Variants of a minibinder against a bacterial 8-oxo-dGTP diphosphatase

The starting design was a helical minibinder of 78 residues, which sat with its first helix, a loop and its third helix against the strands and neighbouring helices of an 8-oxo-dGTP diphosphatase from Gammaproteobacteria. All structures and binding outcomes described here came from a predictive model, not from measurement.

Target sequence: MSDSTTPTVHVAVGVIKNEQGEIFIAKRLNHQHQGGKWEFPGGKVEQGESVTEALIRELKEECNIAVTDCAPLTVVEHQYRDKRVLLDVWWVLSYTGTARQMEGQEFVWADIAQLDAYQFPDANQPIVDCLMDAQSH

Starting design: MDKEEDKKVARKAMKFSAGINYLKLKFKNPKEAEEFLEKVKEIIEYFEKAPGPQKLLAERFREIYEKAEKIKKKLEKQ

Folding the sequences together gives this model.
Amino acid sequence: MSDSTTPTVHVAVGVIKNEQGEIFIAKRLNHQHQGGKWEFPGGKVEQGESVTEALIRELKEECNIAVTDCAPLTVVEHQYRDKRVLLDVWWVLSYTGTARQMEGQEFVWADIAQLDAYQFPDANQPIVDCLMDAQSH
Amino acid sequence: MDKEEDKKVARKAMKFSAGINYLKLKFKNPKEAEEFLEKVKEIIEYFEKAPGPQKLLAERFREIYEKAEKIKKKLEKQ
């Protein structure tokens, strides 16, 4: 059942929501892989690190926020050519600091109802679908 | 097919998670903790039956369950 021969990369993904109910997203740089597409902040869970520790670390580095609470949102698996990625997706609803992109990427606070106006990598599309579906209910 | 079930599972997780402070879970008294534990138990059972990667949410809510049990036990000693 499980595919132990394909390495799995565990990635913490943060869906950061502001007081207006908008979601923080950043645009990948044009020269990077999938450049020009949008993404949620996050990064790999390192050895010896919990997913929430990774989330806290990555969001401080990328977005200049100190996460004070989070909650599970969804889990997405995506198969690339030579690896499997497990996106461990969390709400970030409580934090300190003023969110901004720290690595030179364009960023916006996006209305959930309009997320379909942004292009995301295929791996992130289930996250977008989940957020938009929940908004209509 | 799987997309519709994934959406229903995600909606369930989002609704339940809206009232949780995962890093700073706390309760006013043991009764509140017990009521929370019963609700989390139902959510765990739901996600244990979820298809594919969504089944991992059961593990996340089991972690929350364990935290709440420890807090309830501390409150009962007061």

On the binder's first helix, Met14 lay against the target's Leu73, Trp91, Cys130 and Ala134, and Arg11 formed a salt bridge with the target's Asp133. The binder's loop, through Asn21, Tyr22 and Leu23, ran along the target strand from Thr68 to Cys70. On its third helix, Leu56 and Leu57 covered the target's Val75, while Arg60 paired with the target's Asp88. Each new design was built from the best one so far, the incumbent, and compared with it. Swaps were carried forward only when a design became the incumbent.

The first design, Q54V/R60L, was far less likely to bind, by the model. The binder's Gln54 had hydrogen bonded to the target's Thr74 and Val75 backbone, and Arg60 had rested on the target's Pro72 and Trp90 while making its salt bridge. Valine and leucine cannot replace those polar links, which may be why no reliable placement was found.

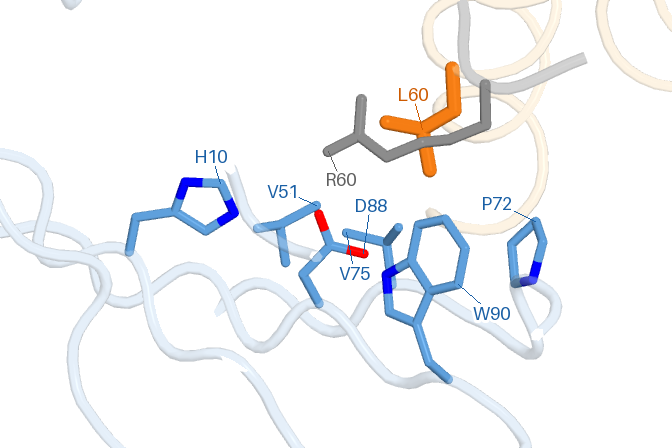
R60L beside target residues Pro72, Asp88 and Trp90, with the old side chain in gray, the new one in orange and the target's residues in blue. Each close-up shows one of several predicted models, with close polar atoms joined by dashes; the description keeps to bonds found in a majority of the models.

R11L/R60F was computed to be unfavorable. The binder's arginines had formed salt bridges with the target's Asp133 and Asp88, and with hydrophobic side chains in their places the binding arrangement became uncertain. Leaving those carboxylates unpartnered is a plausible cause, though the cost cannot be divided between the swaps.

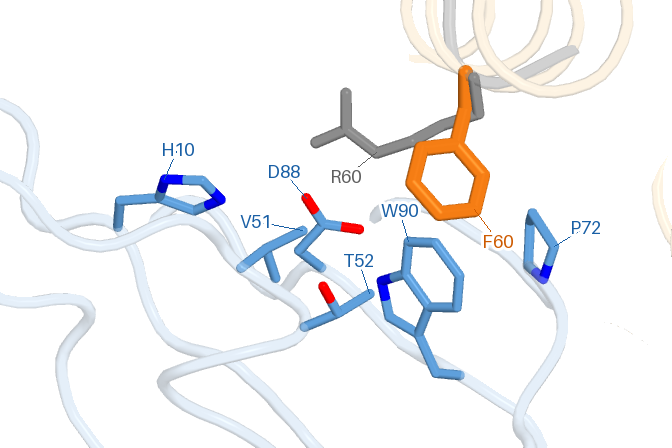
R60F, with the variant laid onto the earlier pose, near the target's Pro72, Asp88 and Trp90.

With S17F/F61Y the modelled interaction got stronger, and this design became the incumbent. The binder's Ser17 had hydrogen bonded to the target's Pro72 backbone, whereas Phe17 only grazed the target's Ala71 and Pro72. The binder's Tyr61 brushed that same proline, where Phe61 had made no lasting contact. Elsewhere, the binder's Lys15 and Asn21 gained hydrogen bonds to the target backbone at His137 and Thr68. The light contacts of the new rings do not readily explain the gain.

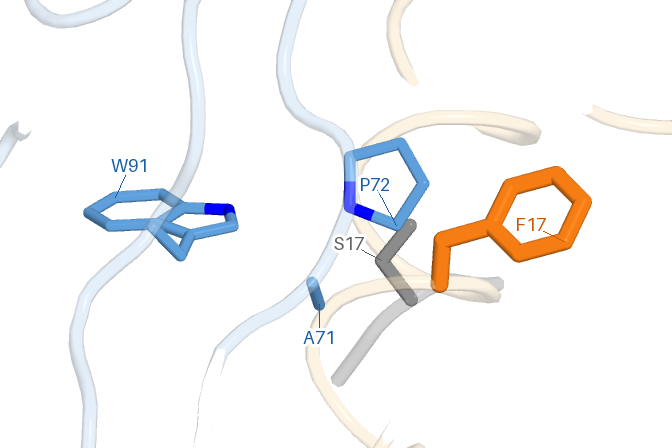
S17F with the target's Ala71, Pro72 and Trp91.

F17Y/Y22S made the modelled interaction much weaker. The binder's Tyr22 had leaned on the target's Thr52 and Trp90 and shared a backbone hydrogen bond with its Cys70, while Phe17 had been peripheral. The variant could not be placed with confidence. Loss of the loop's aromatic ring seems the likelier cause, but this design did not isolate it.

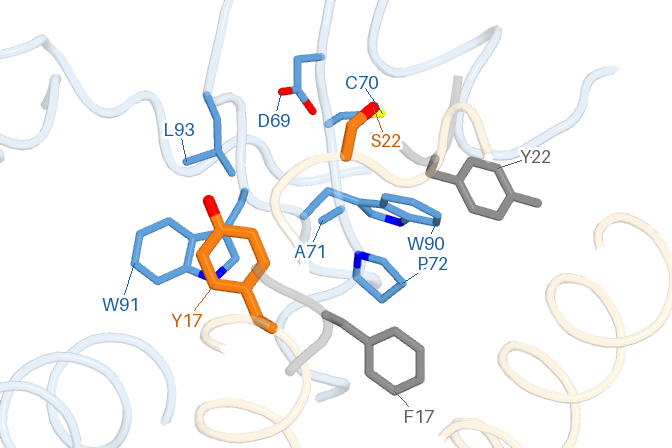
F17Y/Y22S, with the variant laid onto the earlier pose, among target residues including Cys70, Pro72, Trp90 and Trp91.

By the model, R11K/K24M was less likely to bind. The binder's Arg11 had lain along the target's Asp133, Ala134 and His137, but Lys11 only skimmed that histidine and lost the salt bridge. Binder position 24 made no consistent contact before or after. Positive charge alone appears insufficient at position 11, where arginine offers longer reach and a broad guanidinium group.

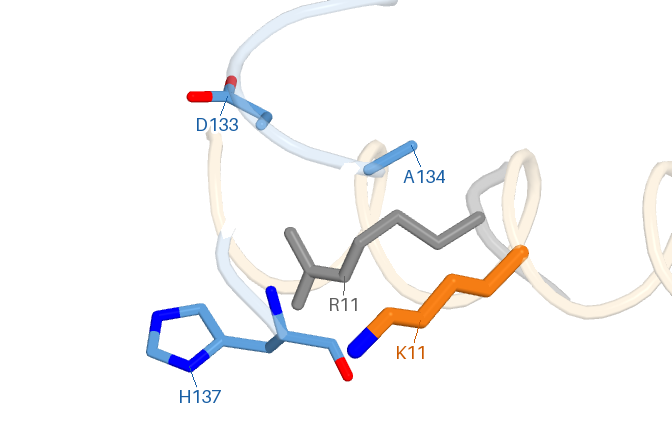
R11K with the target's Asp133, Ala134 and His137.

N21T/Y61W was computed to be strongly unfavorable. The binder's Asn21 had hydrogen bonded to the target's Thr68 backbone and touched its Asp69, while Tyr61 had only just reached the target's Pro72. No dependable pose emerged, so it is unclear whether the branched threonine disturbed the loop or the bulky tryptophan crowded its surroundings.

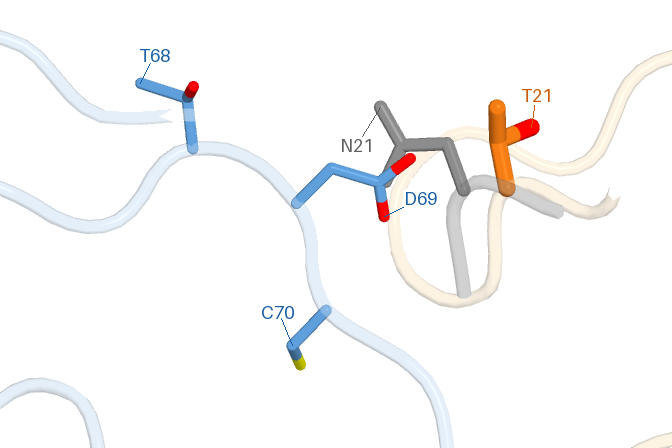
N21T with the target's Thr68, Asp69 and Cys70.

F17S/R60H was more likely to bind, by the model, and took over as the incumbent. The binder's restored Ser17 regained its hydrogen bond to the target's Pro72 backbone. His60 stayed against the target's Pro72 and Trp90, exchanging the salt bridge to Asp88 for a hydrogen bond and close packing, and the binder's Leu56 now reached that aspartate too. A compact polar ring may suit a site that combines a carboxylate with nonpolar rings, although either swap could have contributed.

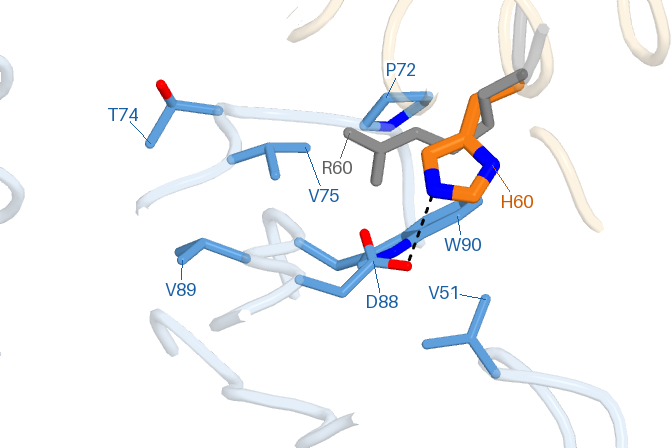
R60H among target residues including Pro72, Asp88 and Trp90.

L56P greatly weakened the modelled interaction. The binder's Leu56 had spanned the target's Val75, Leu86 and Asp88, of which proline reached only Leu86. Proline also lacks a backbone amide hydrogen, so strain in the third helix may have added to the lost packing.

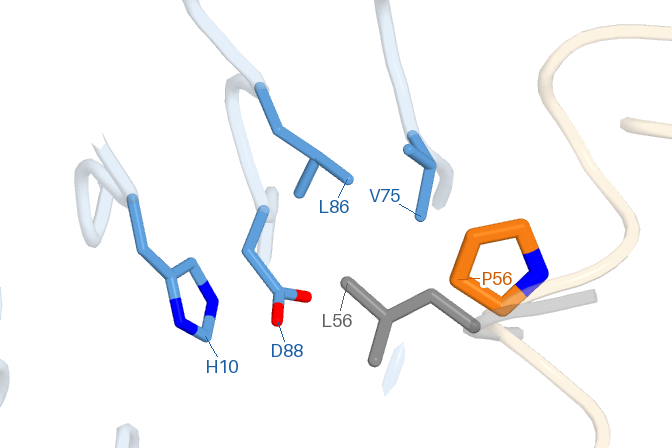
L56P with the target's His10, Val75, Leu86 and Asp88.

The model made H60W far less likely to bind. The binder's Trp60 kept the histidine's contacts, including the hydrogen bond to the target's Asp88, and also reached the target's Val51, while the binder's Leu56 lost touch with the aspartate. The larger ring may have disturbed the seating of the helix, but the contacts hardly account for so large a drop.

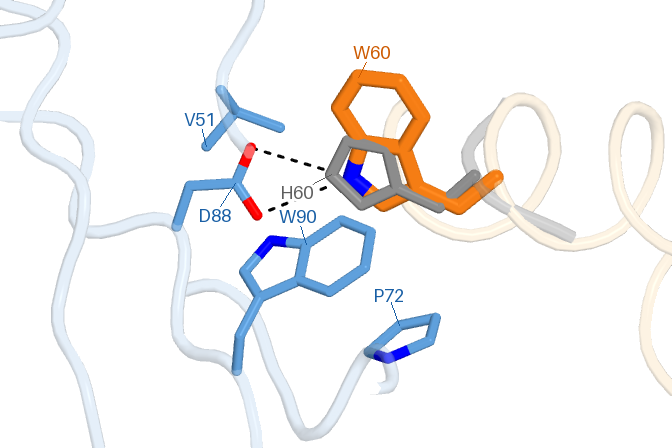
H60W with the target's Val51, Pro72, Asp88 and Trp90.

H60N was also computed to be strongly unfavorable. The binder's Asn60 still met the target's Pro72 and Trp90 and hydrogen bonded to its Asp88, but no longer packed against that residue. The binder's Lys15 also lost its bond to the target's His137 backbone. The hydrogen bond at position 60 seems insufficient without a well-fitting shape.

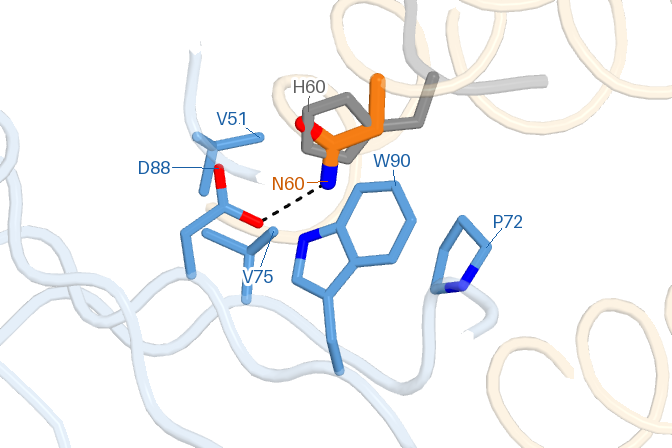
H60N among target residues including Pro72, Asp88 and Trp90.

With M14F/L23G, the modelled interaction became much weaker. The binder's Phe14 stayed on the target's Leu73 and Ala134 but missed Cys130 and Leu131, which the flexible methionine had reached. Gly23 made a backbone hydrogen bond to the target's Asp69 but gave up leucine's packing with Val67, Thr68 and Cys70 on the same strand. The binder's Tyr22 also lost its backbone bond to the target's Cys70, suggesting that the loop had shifted.

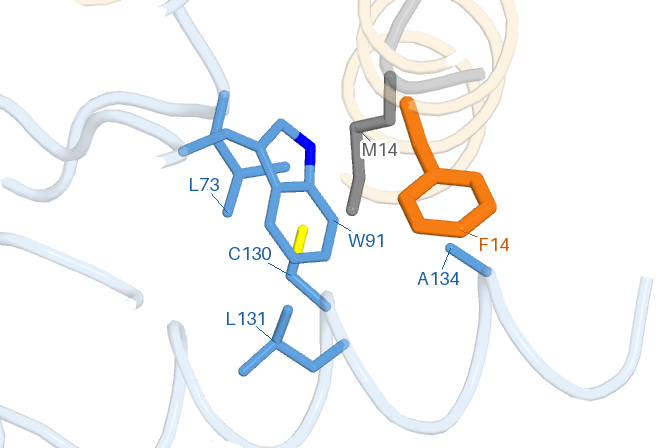
M14F with the target's Leu73, Trp91, Cys130, Leu131 and Ala134.

L57K was less likely to bind, by the model. The binder's Leu57 had sat on the target's Thr74 and Val75, and lysine extended that footprint to the target's Pro72 and Leu73. However, the binder's Lys15 and Ser17 lost their hydrogen bonds to the target. Placing a charge on this largely nonpolar stretch probably cost more than the wider contact returned.

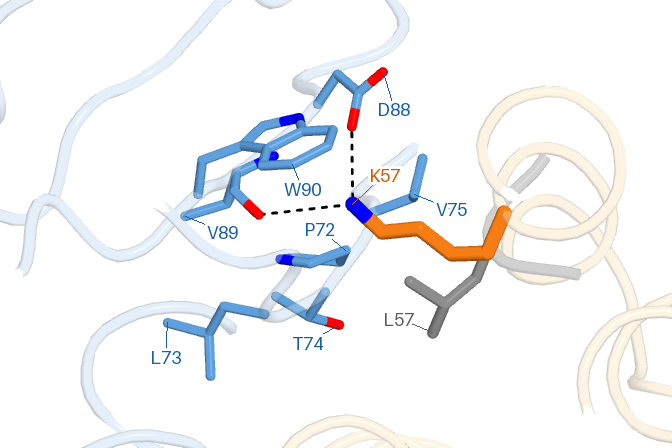
L57K among target residues including Pro72, Leu73, Thr74 and Val75.

S17E was computed to be unfavorable. The binder's Ser17 had hydrogen bonded to the target's Pro72 backbone, whereas Glu17 found no stable partner. Phenylalanine had also lacked this bond in an earlier incumbent, so the penalty may owe more to an unpaired charge near the interface.

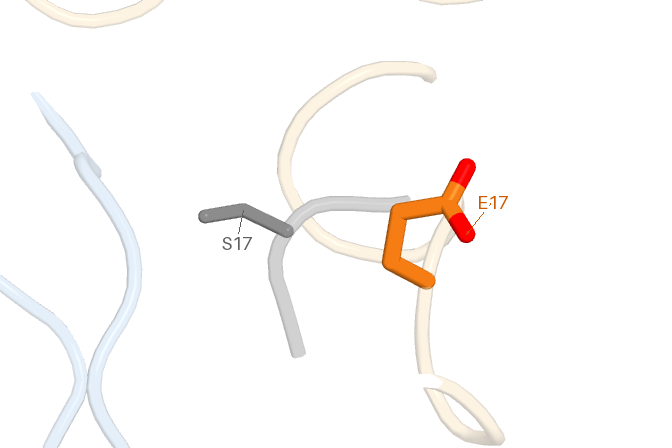
S17E, with the old binder laid onto the new pose and no target residue near enough to draw.

H60M left the modelled interaction much weaker. The binder's His60 had fitted against the target's Pro72, Asp88 and Trp90, and with methionine the model settled on no trustworthy arrangement. Methionine offers neither a flat ring nor a hydrogen bond donor for the aspartate, which may explain the result.

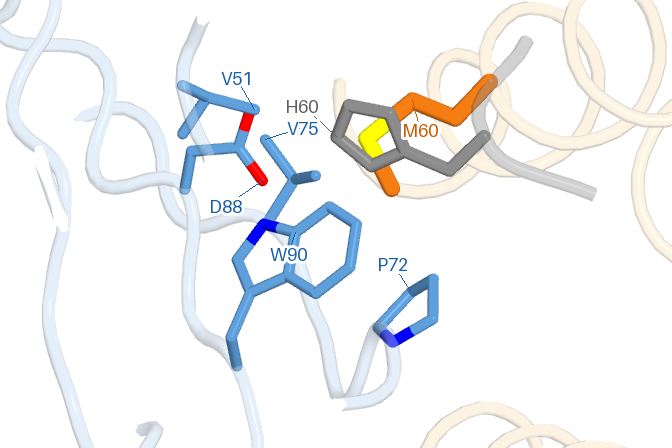
H60M among target residues including Pro72, Asp88 and Trp90.

Y22F was far more likely to bind, by the model, and became the incumbent. The binder's Tyr22 had contacted the target's Thr52, Cys70 and Trp90. Without the hydroxyl, the ring kept Trp90 and lay against the target's Ala71 and Pro72, and the backbone bond to Cys70 disappeared. The binder's first helix also changed its contacts, with Lys7, Ala10 and Ala13 meeting the target's Asp133, Cys130 and Leu73, respectively. A wholly nonpolar ring may sit better on this patch, enough to outweigh the hydrogen bonds lost here and at the binder's Lys15 and Ser17.

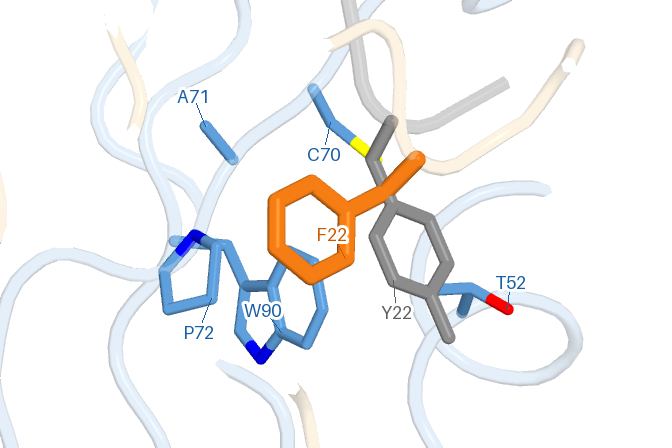
Y22F with the target's Thr52, Cys70, Ala71, Pro72 and Trp90.

K7D/Q54G was computed to be highly unfavorable. The binder's Lys7 had lain against the target's Asp129 and Asp133, and Gln54 had hydrogen bonded to the target's Thr74 and Val75. Neither replacement held a contact. Aspartate may be repelled by that acidic patch, while glycine removes the bonding side chain and tends to loosen helices.

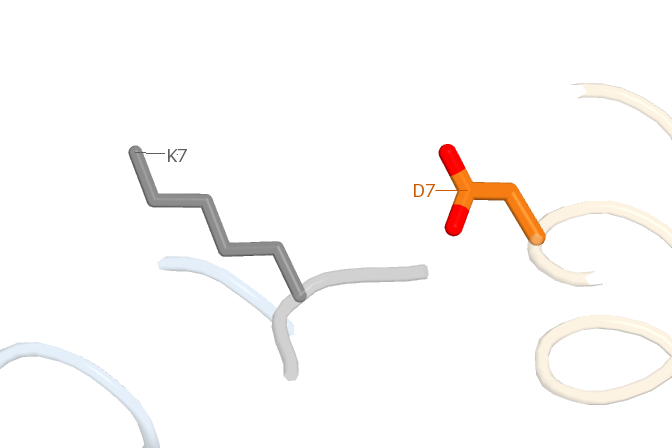
K7D, with the old binder laid onto the new pose and no target residue within drawing range.

After A10Y/L23S, the modelled interaction was far weaker. The binder's Tyr10 kept alanine's contact with the target's Cys130 and added its Thr74. Ser23 engaged only the target's Asp69, whereas leucine had lodged among its Thr52, Ile56, Val67, Thr68 and Cys70. Losing that hydrophobic anchor is a likely cause, though crowding by tyrosine cannot be excluded.

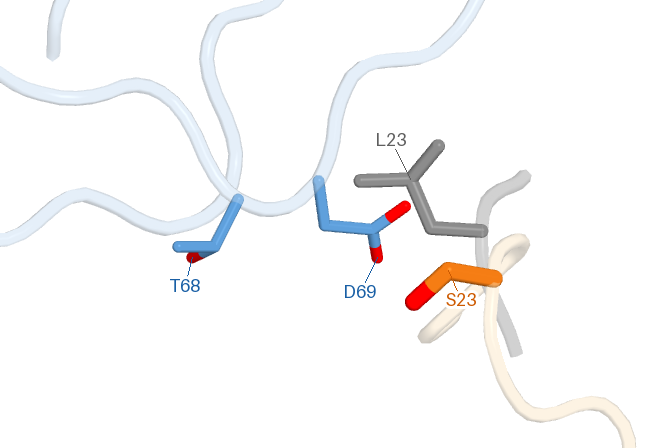
L23S, with the old binder laid onto the new pose, beside the target's Thr68 and Asp69.

N21Y was less likely to bind, by the model. The binder's Tyr21 still rested on the target's Asp69 but lacked asparagine's hydrogen bond to the target's Thr68 backbone. A short amide appears better matched to this stretch of strand than a large ring.

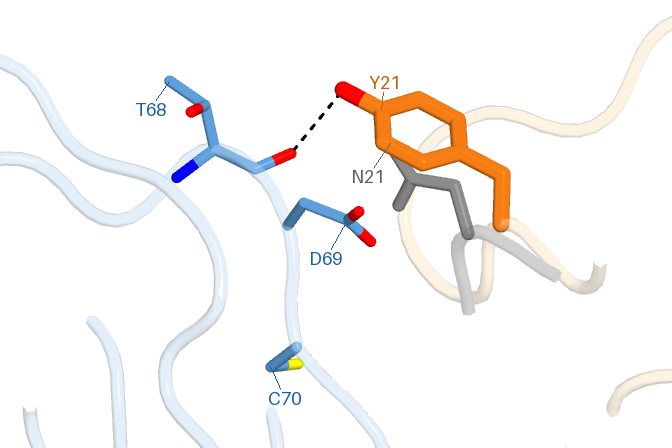
N21Y with the target's Thr68, Asp69 and Cys70.

The best design overall carried Y22F/R60H/F61Y relative to the start and was, by the model, far more likely to bind, with a confidently predicted interface.

Final design: MDKEEDKKVARKAMKFSAGINFLKLKFKNPKEAEEFLEKVKEIIEYFEKAPGPQKLLAEHYREIYEKAEKIKKKLEKQ

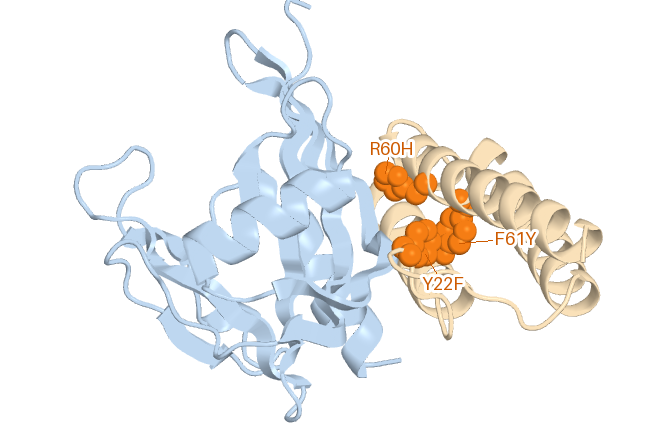
The final complex, with the target in pale blue, the binder in pale orange and the side chains of Y22F/R60H/F61Y as orange spheres.

The predictions favor a binder that surrounds the target's Pro72 and Trp90 with a nonpolar ring at binder position 22 and a compact polar ring at position 60. Phenylalanine at 22 gave the only gain traceable to a single swap. Histidine at 60, hydrogen bonded to the target's Asp88, was far preferable to tryptophan, asparagine or methionine. Around these, the predictions favor leucine at binder positions 56 and 57 over the target's Val75, and asparagine at 21 for the target's Thr68 backbone.

Paired swaps give less direct support to the binder's Arg11 and Lys7 facing the acidic patch at the target's Asp133, to its Met14 and Leu23 as hydrophobic anchors, and to its Gln54 as a partner for the target's Thr74 and Val75. The contribution of the binder's Tyr61 was never isolated. The predictions argue against proline at binder position 56, lysine at 57, glutamate at 17 and small side chains at 22 or 23, and they did not reward a larger residue merely for touching more of the target.